Client: Which surface of the target does this antibody Fv cover?

Consultant: The target is a bacterial CopY family transcriptional regulator. The Fv covers strands rich in lysine and arginine, along with neighbouring loops and helices that offer some hydrophobic surface. However believable, the structures and binding effects here are computed, not measured.

Client: Here is the target: MSKSAKFEGYGKLLGSLEQDIMELLWNKGEASGREVHANIASSRQVALTTVLTVLERLAKKGLVRKTKGESVFLFRPGYTRDEFARAVSQDVFKGIMDISSSGICASFVDALADADPDELERLSALIDSKKRELQEKEGK

And here is the starting Fv: VH: QVQLQESGPGLVKPSQTLSLTCSFSGFSLTDDGVAVGWIRQPSGKGLEWLAHINQYIPPRYNPSLKSRLTISKDTSKNQVSLKITSVTAADTAVYFCARVTASTYWLESWGQGTLVTVSS VL: DIQMTQSTSSLSASVGDRVTITCRASQSIGYHLNWYQQKPGKAVKLLIYWTDDLESGVPSRFSGSGSGTDYTLTISSLQQEDFATYFCQQDDSDHLTFGQGTKLEIK

Predicted complex (target, then binder):
């Protein structure tokens, strides 16, 4: 998808190799590119240079922090798994809302009510909490 | 050539919201490896990082101030804005915006700063 | 949060002197140490990143060193234009912090 899409964030989900690398880093914390490759190569055929290229792309997006190690670069997650999931969810929702804000909200509430009616009460509480937050950030 | 310029209100009364805008040129938030951040310096004191934002991921905020800060972007206008709610005299400072490296977080290029005074 | 301490707030020196400015982190930060120069009325300037890498356009008389918790900025032969305030900054955590600054003044 073009970067001209209206999301202002992620335009797409992670690719398969990117996801594998992020999961490894979320579990290990910090690793060299060789360490990442060694772990990935145990279950998929991939060159070290390919893993390093993907790590660099993730770093340029801010999903991975790049650091100087003793003799090699080290990589760690820029965000926790939960922070990443929240960001992706918010970006996707914003894109859908730009197409049809009132229709999408109604459809989401209907779908949620059909799937899990008890979640409607939780959603209502979350909406109330967010409204209070927005009032506080606007100041007095 | 990379340039950043801060604009702000100069004077703000206590309990109000402070709004700042960073206008930049020579780069875009859509460029890879780029973020824009805010730093402040109270008179005669050190530097305090406030927040930064990039194209792809959620903003980072100074945790001691997070409840009062909102950073936002307008990529098409090459602008990044910062709001600080419920200001007090402690928020009097020179405010800088800067270009930040997205994965390493050093502050490559800085604006000249804008003074904001919080006073009754 | 990682606290950064520059124990010397002000330092007097003469043109031609070798000057060393120190910075201590409250925990090990590896190579995650950057140095900045601030002059009144001018934009803050990045000098050194990753402890010892010079930013483009920075004169070679500036150098950085250190590891773990202890870091230094060295100016090998002080020039008139080097009188300024110098800050260290860590980027090891996602919560960036700066030293309090060291003002280098003409003697």
């Amino acid at each position: 998808m073009s970067k001209s899409a209206k999301f202002e964030g992620y335009g797409k989900l992670l690719g398969s190799l990117e996801q594998d690398i992020m999961e490894l880093l979320w579990n290990k914390g910090e690793a060299s590119g060789r360490e990442v490759h060694a772990n990935i190569a145990s279950s998929r055929q991939v060159a070290l240079t390919t893993v390093l290229t993907v790590l660099e792309r993730l770093a340029k997006k801010g999903l991975v922090r790049k650091t100087k190690g003793e003799s090699v670069f080290l990589f760690r997650p820029g965000y926790t798994r939960d922070e990443f999931a929240r960001a992706v969810s918010q970006d996707v929702f914003k894109g859908i809302m730009d197409i049809s804000s009132s229709g999408i909200c109604a459809s989401f509430v209907d779908a949620l009510a059909d799937a899990d009616p008890d979640e409607l009460e939780r959603l209502s509480a979350l909406i109330d909490s967010k409204k209070r937050e927005l009032q506080e950030k606007e100041g007095k | 050539q990379v340039q950043l310029q801060e604009s702000g209100p100069g004077l703000v009364k206590p309990s109000q919201t402070l709004s700042l805008t960073c206008s930049f040129s020579g780069f875009s938030l859509t460029d890879d490896g780029v973020a824009v951040g805010w730093i402040r310096q109270p008179s005669g004191k050190g530097l305090e990082w406030l927040a930064h934002i990039n194209q792809y991921i959620p903003p980072r905020y100074n945790p001691s101030l997070k409840s009062r800060l909102t950073i936002s972007k307008d990529t098409s206008k090459n602008q990044v804005s910062l709001k600080i709610t419920s200001v007090t005299a402690a928020d009097t400072a020179v405010y800088f915006c800067a270009r930040v490296t997205a994965s390493t977080y050093w502050l490559e290029s800085w604006g000249q700063g804008t003074l904001v005074t919080v006073s009754s | 949060d990682i606290q950064m301490t520059q124990s010397t707030s002000s330092l007097s020196a003469s043109v031609g002197d070798r000057v060393t400015i120190t910075c201590r982190a409250s925990q090990s930060i590896g190579y995650h140490l950057n140095w900045y120069q601030q002059k009144p009325g001018k934009a803050v300037k990045l000098l050194i990143y990753w402890t010892d890498d010079l930013e483009s356009g920075v004169p070679s008389r500036f150098s950085g060193s250190g590891s773990g918790t202890d870091y230094t900025l060295t100016i090998s032969s002080l020039q008139q234009e080097d009188f300024a305030t110098y800050f260290c900054q860590q980027d090891d955590s996602d919560h960036l912090t700066f030293g309090q600054g060291t003002k280098l003044e003409i003697k």

Numbering is sequential along each chain, not by an antibody scheme. What does light p.Tyr31Asp do?

Consultant: Each design is compared with the reference, the best so far, which for now is the start. Light Tyr31, in CDR-L1, rests against target Lys68, Gly69 and Glu70. The substitution gives a far poorer predicted binder, with no reliable placement on the target. Aspartate probably lacks the broad face needed to cover this turn, and target Glu70 may repel it.

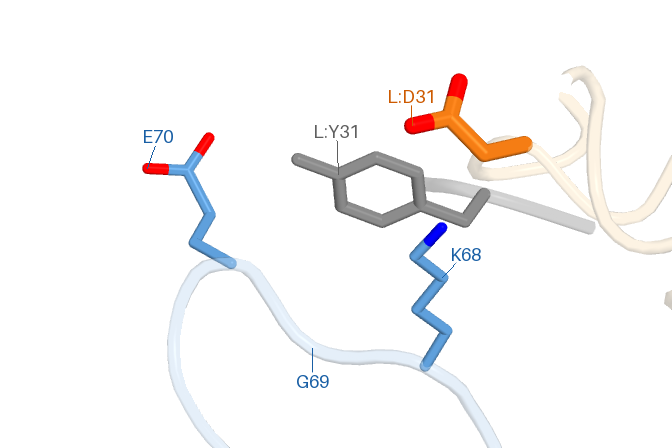
Light p.Tyr31Asp beside target Lys68, Gly69 and Glu70, with the old side chain gray, the new one orange and target residues blue. Here and below, any dashes link polar atoms that lie close in one sampled model; the text follows the consensus of the predictions, so the two can differ.

Client: What about heavy p.Arg60Trp?

Consultant: Heavy Arg60, in CDR-H2, hydrogen-bonds to the backbone of target Gly78 and lies against target Tyr79. This design is a much poorer predicted binder. Its position on the target is uncertain, but a rigid indole plausibly cannot reproduce arginine's reach and hydrogen-bonding geometry.

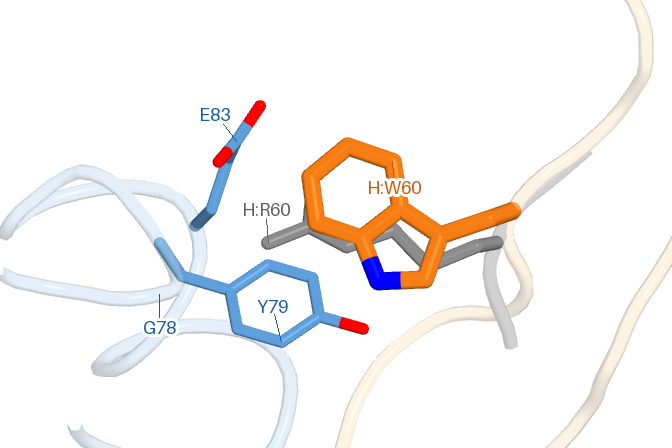
Heavy p.Arg60Trp with target Gly78, Tyr79 and Glu83.

Client: And heavy p.Ile57Phe, in the same loop?

Consultant: Heavy Ile57 sits among target Tyr10, Gly62, Leu63 and Tyr79. Phenylalanine makes a better predicted binder, which becomes the reference. The ring leaves target Gly62 but adds Phe84 and Ala87. Heavy Asn54 gains a hydrogen bond to target Tyr79, and heavy Arg60 a salt bridge to target Glu83, while heavy Tyr56 and Pro58 lose their contacts with target Lys61 and Tyr79, respectively. A hydrophobic side chain without isoleucine's branch near the backbone may fit this patch more easily.

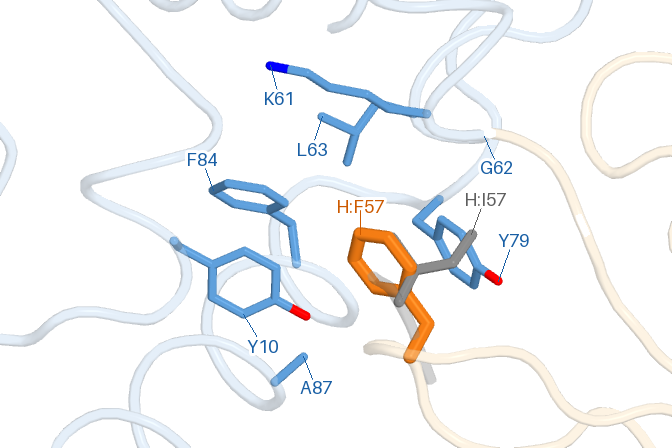
Heavy p.Ile57Phe among target Tyr10, Gly62, Leu63, Tyr79, Phe84 and Ala87.

Client: How does light p.Asp94Asn fare?

Consultant: Light Asp94, in CDR-L3, forms a salt bridge with target Arg65. The result is a better predicted binder, so the reference now carries light Asn94 with heavy Phe57. The amide holds target Arg65 through a hydrogen bond. Contacts also shift in CDR-H2, where heavy Tyr56 returns to target Lys61 and heavy Pro58 replaces heavy Asn54 in bonding to target Tyr79. Perhaps removing a charge near light Asp91 and Asp92 eases repulsion within the loop.

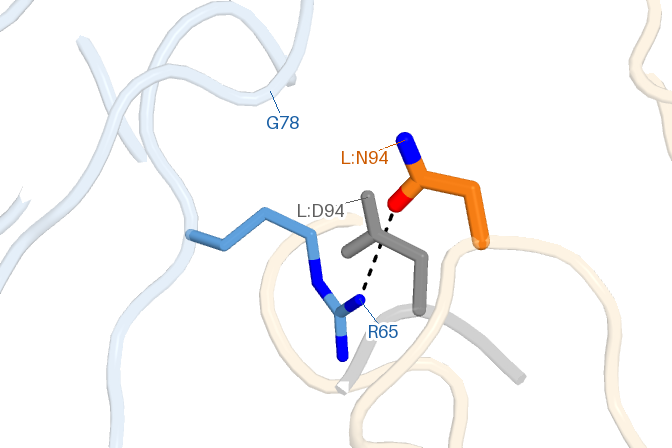
Light p.Asp94Asn with target Arg65 and Gly78.

Client: What happens with heavy p.Ser103Ile?

Consultant: Heavy Ser103, in CDR-H3, touches target Ala59 and makes backbone hydrogen bonds with target Arg65 and Lys66. With isoleucine, the Fv is a far poorer predicted binder. The new residue contacts target Ala59, Lys60 and Lys66, but both hydrogen bonds disappear. Its bulk probably keeps the loop from lying close along the target strand.

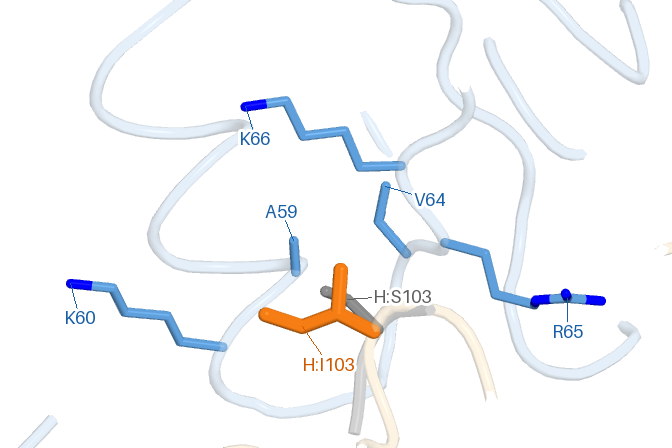
Heavy p.Ser103Ile near target Ala59, Lys60, Arg65 and Lys66.

Client: And next door, heavy p.Thr104Trp?

Consultant: In the reference, heavy Thr104 has a backbone hydrogen bond to target Arg65. This too is a much poorer predicted binder. Tryptophan leans on target Lys66 and loses that bond, and several contacts elsewhere rearrange. The likely problem is again a large side chain where the backbone needs a close approach.

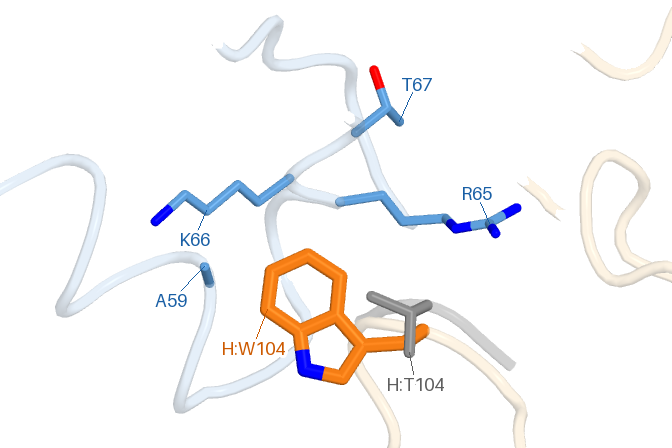
Heavy p.Thr104Trp near target Ala59, Arg65, Lys66 and Thr67.

Client: What does light p.Asp92Ile do?

Consultant: Light Asp92, in CDR-L3, engages target Arg76 through a salt bridge and a backbone hydrogen bond. Isoleucine yields a poorer predicted binder. The backbone bond survives and the bridge goes, while light His32 and Trp50 pick up contacts with target Lys68 and Lys66, respectively. The cost may come from placing a branched, wholly nonpolar group beside a charged partner.

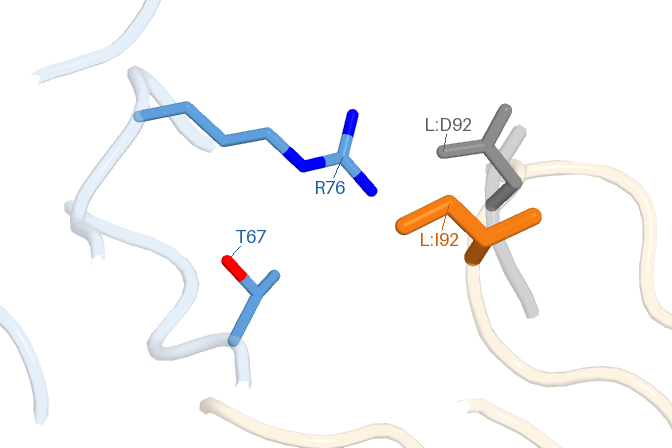
Light p.Asp92Ile with target Thr67 and Arg76.

Client: How about heavy p.Arg60Asp?

Consultant: Heavy Arg60 now pairs with target Glu83 as well as contacting target Gly78 and Tyr79. Reversing the charge produces a far poorer predicted binder. Aspartate only grazes target Tyr79. It seems too short to reach the target backbone, and it brings negative charge toward target Glu83. Together with the tryptophan design, this suggests that arginine's length, charge and hydrogen-bond donors suit the site.

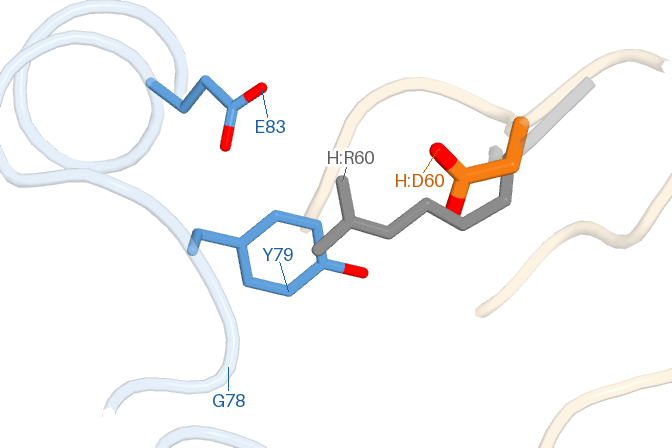
Heavy p.Arg60Asp with target Gly78, Tyr79 and Glu83.

Client: What comes of heavy p.Phe57Met?

Consultant: Heavy Phe57 contacts target Tyr10, Leu63, Tyr79 and Phe84. The methionine design is a better predicted binder and takes over as the reference, keeping light Asn94. Methionine nestles against target Gly62, Leu63 and Tyr79. Heavy Asn54 and light Asn94 gain hydrogen bonds to the backbones of target Lys61 and Gly78, respectively, and heavy Thr104 meets target Lys66. A flexible hydrophobic chain may fill the patch while letting the surrounding loops settle.

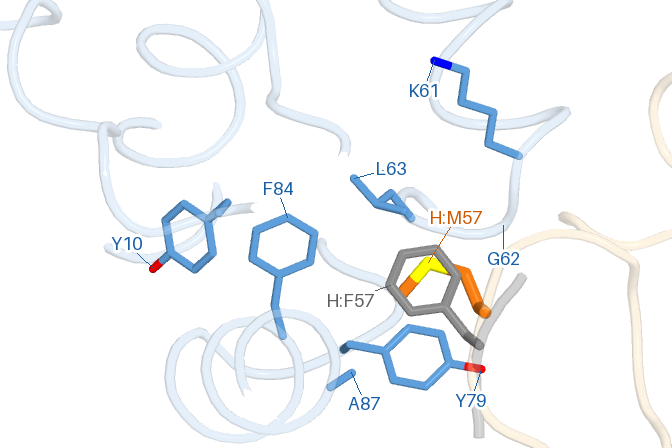
Heavy p.Phe57Met among target Tyr10, Gly62, Leu63, Tyr79 and Phe84.

Client: And heavy p.Met57Asp?

Consultant: That replaces the side chain covering target Gly62, Leu63 and Tyr79. It leaves a much poorer predicted binder, for which no trustworthy bound arrangement emerges. Burying a carboxylate on this largely nonpolar patch would presumably strip away its water with little compensation.

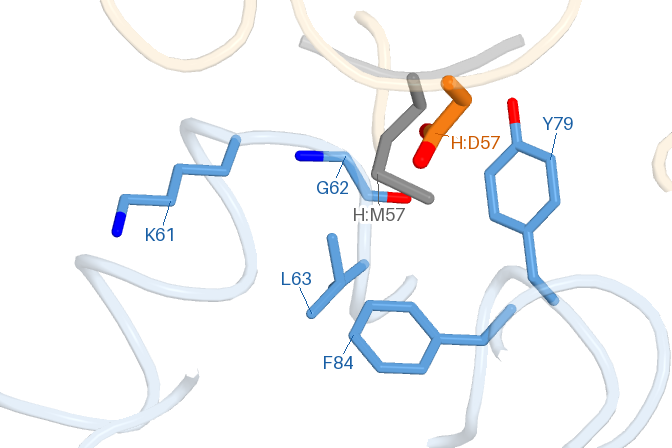
Heavy p.Met57Asp, laid onto the reference's pose, with target Gly62, Leu63 and Tyr79.

Client: What about light p.Asp92His?

Consultant: Light Asp92 still has its salt bridge and backbone bond with target Arg76. Predicted binding is about the same, and the reference stays. Histidine keeps only the backbone bond, just as isoleucine does, so those contacts do not explain why the two differ. The salt bridge appears dispensable, perhaps provided the side chain remains polar.

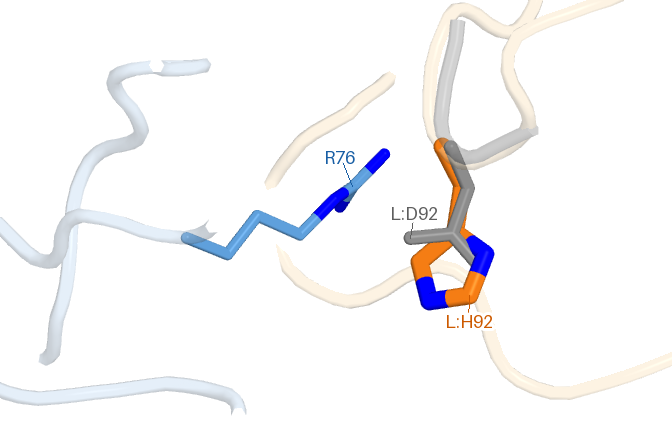
Light p.Asp92His beside target Arg76.

Client: How does light p.Trp50Asp compare?

Consultant: Light Trp50, in CDR-L2, spreads over target Lys66, Thr67, Lys68 and Phe73. The design is a comparable predicted binder and is not carried forward. Aspartate touches only target Lys68, and heavy Thr104 loses contact with target Lys66. Negative charge near these lysines might offset the lost packing, although no new salt bridge appears.

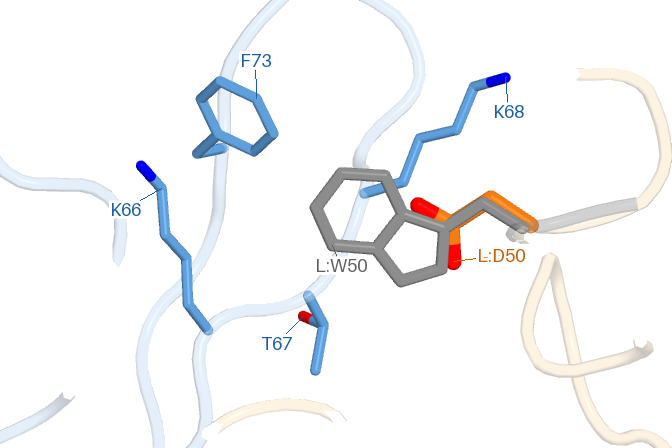
Light p.Trp50Asp with target Lys66, Thr67, Lys68 and Phe73.

Client: And heavy p.Tyr56Glu?

Consultant: Heavy Tyr56, in CDR-H2, lies against target Lys61. Glutamate makes neither a better nor a poorer predicted binder, so the reference holds. It keeps that contact, while heavy Thr104 loses its backbone bond to target Arg65. The aromatic ring seems to contribute little here.

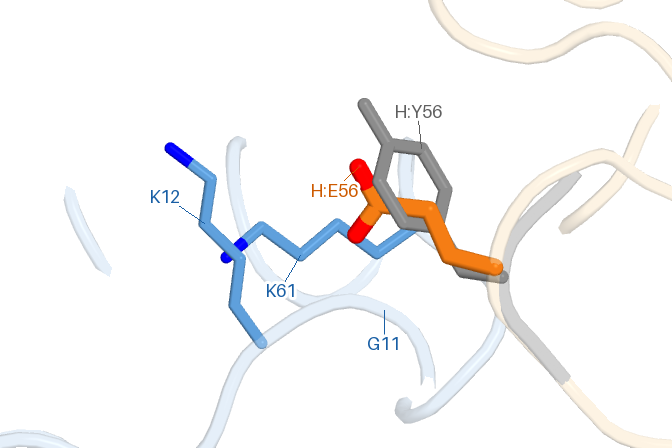
Heavy p.Tyr56Glu near target Gly11, Lys12 and Lys61.

Client: What does light p.Tyr31Phe do?

Consultant: In the reference, light Tyr31 covers target Lys68 and Gly69. The two designs are about level as predicted binders, and tyrosine stays. Phenylalanine covers the same residues plus target Glu70. Set beside the aspartate design, this suggests that the ring matters and the hydroxyl is optional.

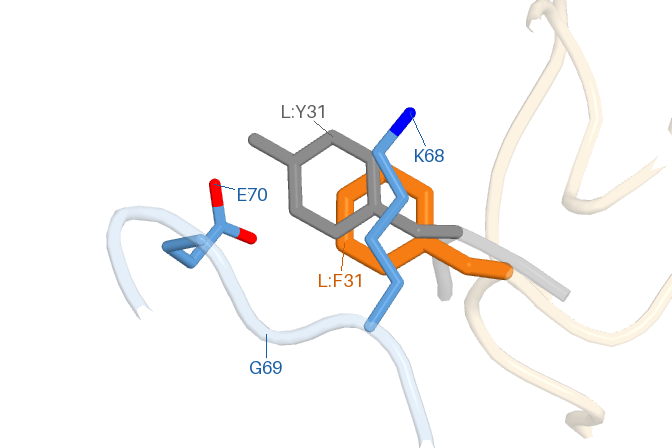
Light p.Tyr31Phe beside target Lys68, Gly69 and Glu70.

Client: What happens with heavy p.Tyr56Ala?

Consultant: This removes the ring that rests on target Lys61. Predicted binding is essentially unchanged, and the reference is kept. Alanine still touches that lysine and forms a backbone-to-backbone hydrogen bond with target Tyr10, which heavy Pro58 now contacts too. Heavy Thr104 again loses its bond to target Arg65. Side-chain identity appears to matter little at heavy position 56.

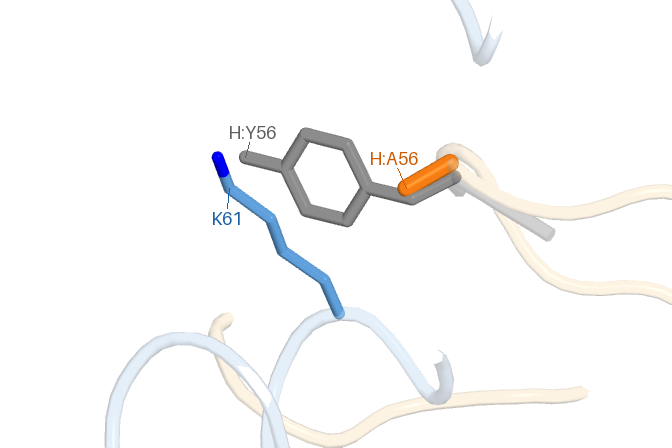
Heavy p.Tyr56Ala beside target Lys61.

Client: How about heavy p.Tyr105Phe?

Consultant: Heavy Tyr105, in CDR-H3, lies against target Arg65. Phenylalanine gives a similar predicted binder and is not adopted. The ring keeps its contact, so the hydroxyl seems unnecessary. Heavy Thr104 loses its backbone bond here as well, which implies that losing this bond alone does not explain the large penalty for heavy Trp104.

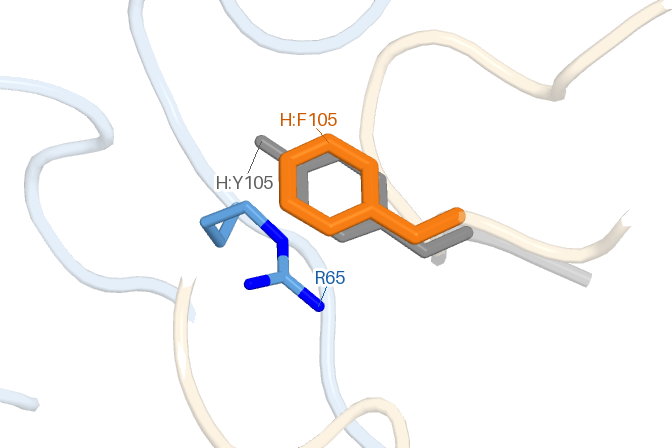
Heavy p.Tyr105Phe beside target Arg65.

Client: And heavy p.Asp32Asn?

Consultant: Heavy Asp32, in CDR-H1, touches target Lys60 without forming a salt bridge. As a predicted binder, the design roughly matches the reference, which remains in place. Asparagine makes the same contact, suggesting that it does not depend on charge.

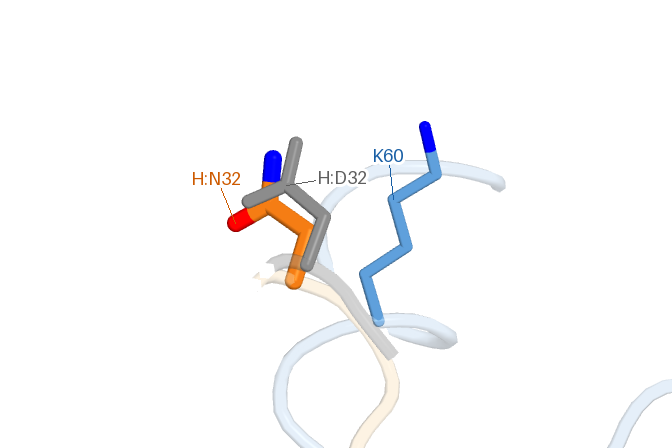
Heavy p.Asp32Asn beside target Lys60.

Client: Which design ranks highest overall?

Consultant: The one with heavy p.Ile57Met and light p.Asp94Asn relative to the start. It is a far better predicted binder than the starting Fv, and its interface is modelled with confidence.

Its sequence is: VH: QVQLQESGPGLVKPSQTLSLTCSFSGFSLTDDGVAVGWIRQPSGKGLEWLAHINQYMPPRYNPSLKSRLTISKDTSKNQVSLKITSVTAADTAVYFCARVTASTYWLESWGQGTLVTVSS VL: DIQMTQSTSSLSASVGDRVTITCRASQSIGYHLNWYQQKPGKAVKLLIYWTDDLESGVPSRFSGSGSGTDYTLTISSLQQEDFATYFCQQDDSNHLTFGQGTKLEIK

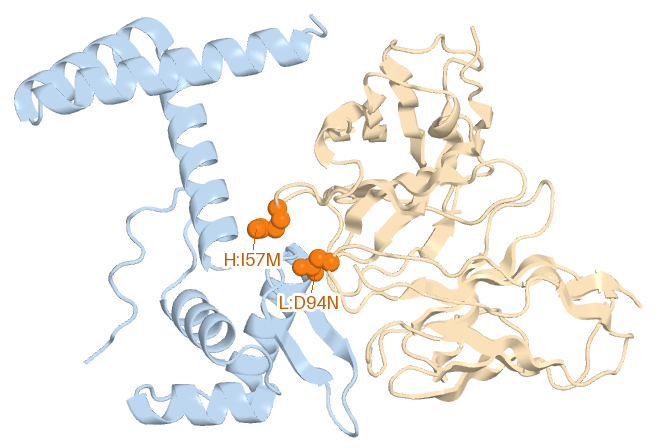
The whole final complex, with the target pale blue, the binder pale orange and side chains that differ from the start as orange spheres.

Client: So what does this target want from a binder?

Consultant: On the heavy chain, the predictions favor a hydrophobic residue at position 57 against target Leu63 and Tyr79, with methionine ahead of phenylalanine and phenylalanine ahead of isoleucine. They favor heavy Arg60 reaching target Gly78 and Tyr79, and the small heavy Ser103 and Thr104 lying along target Arg65 and Lys66. On the light chain, they favor an aromatic ring at 31, a polar residue at 92 facing target Arg76, and asparagine over aspartate at 94 facing target Arg65. Even on this basic surface, a salt bridge is not automatically the preferred contact.

Heavy positions 32, 56 and 105 and light position 50 tolerate the substitutions tried, without predicted gain. The choices to avoid are bulk at heavy 103 or 104, tryptophan at heavy 60, isoleucine at light 92, and aspartate at heavy 57, heavy 60 or light 31.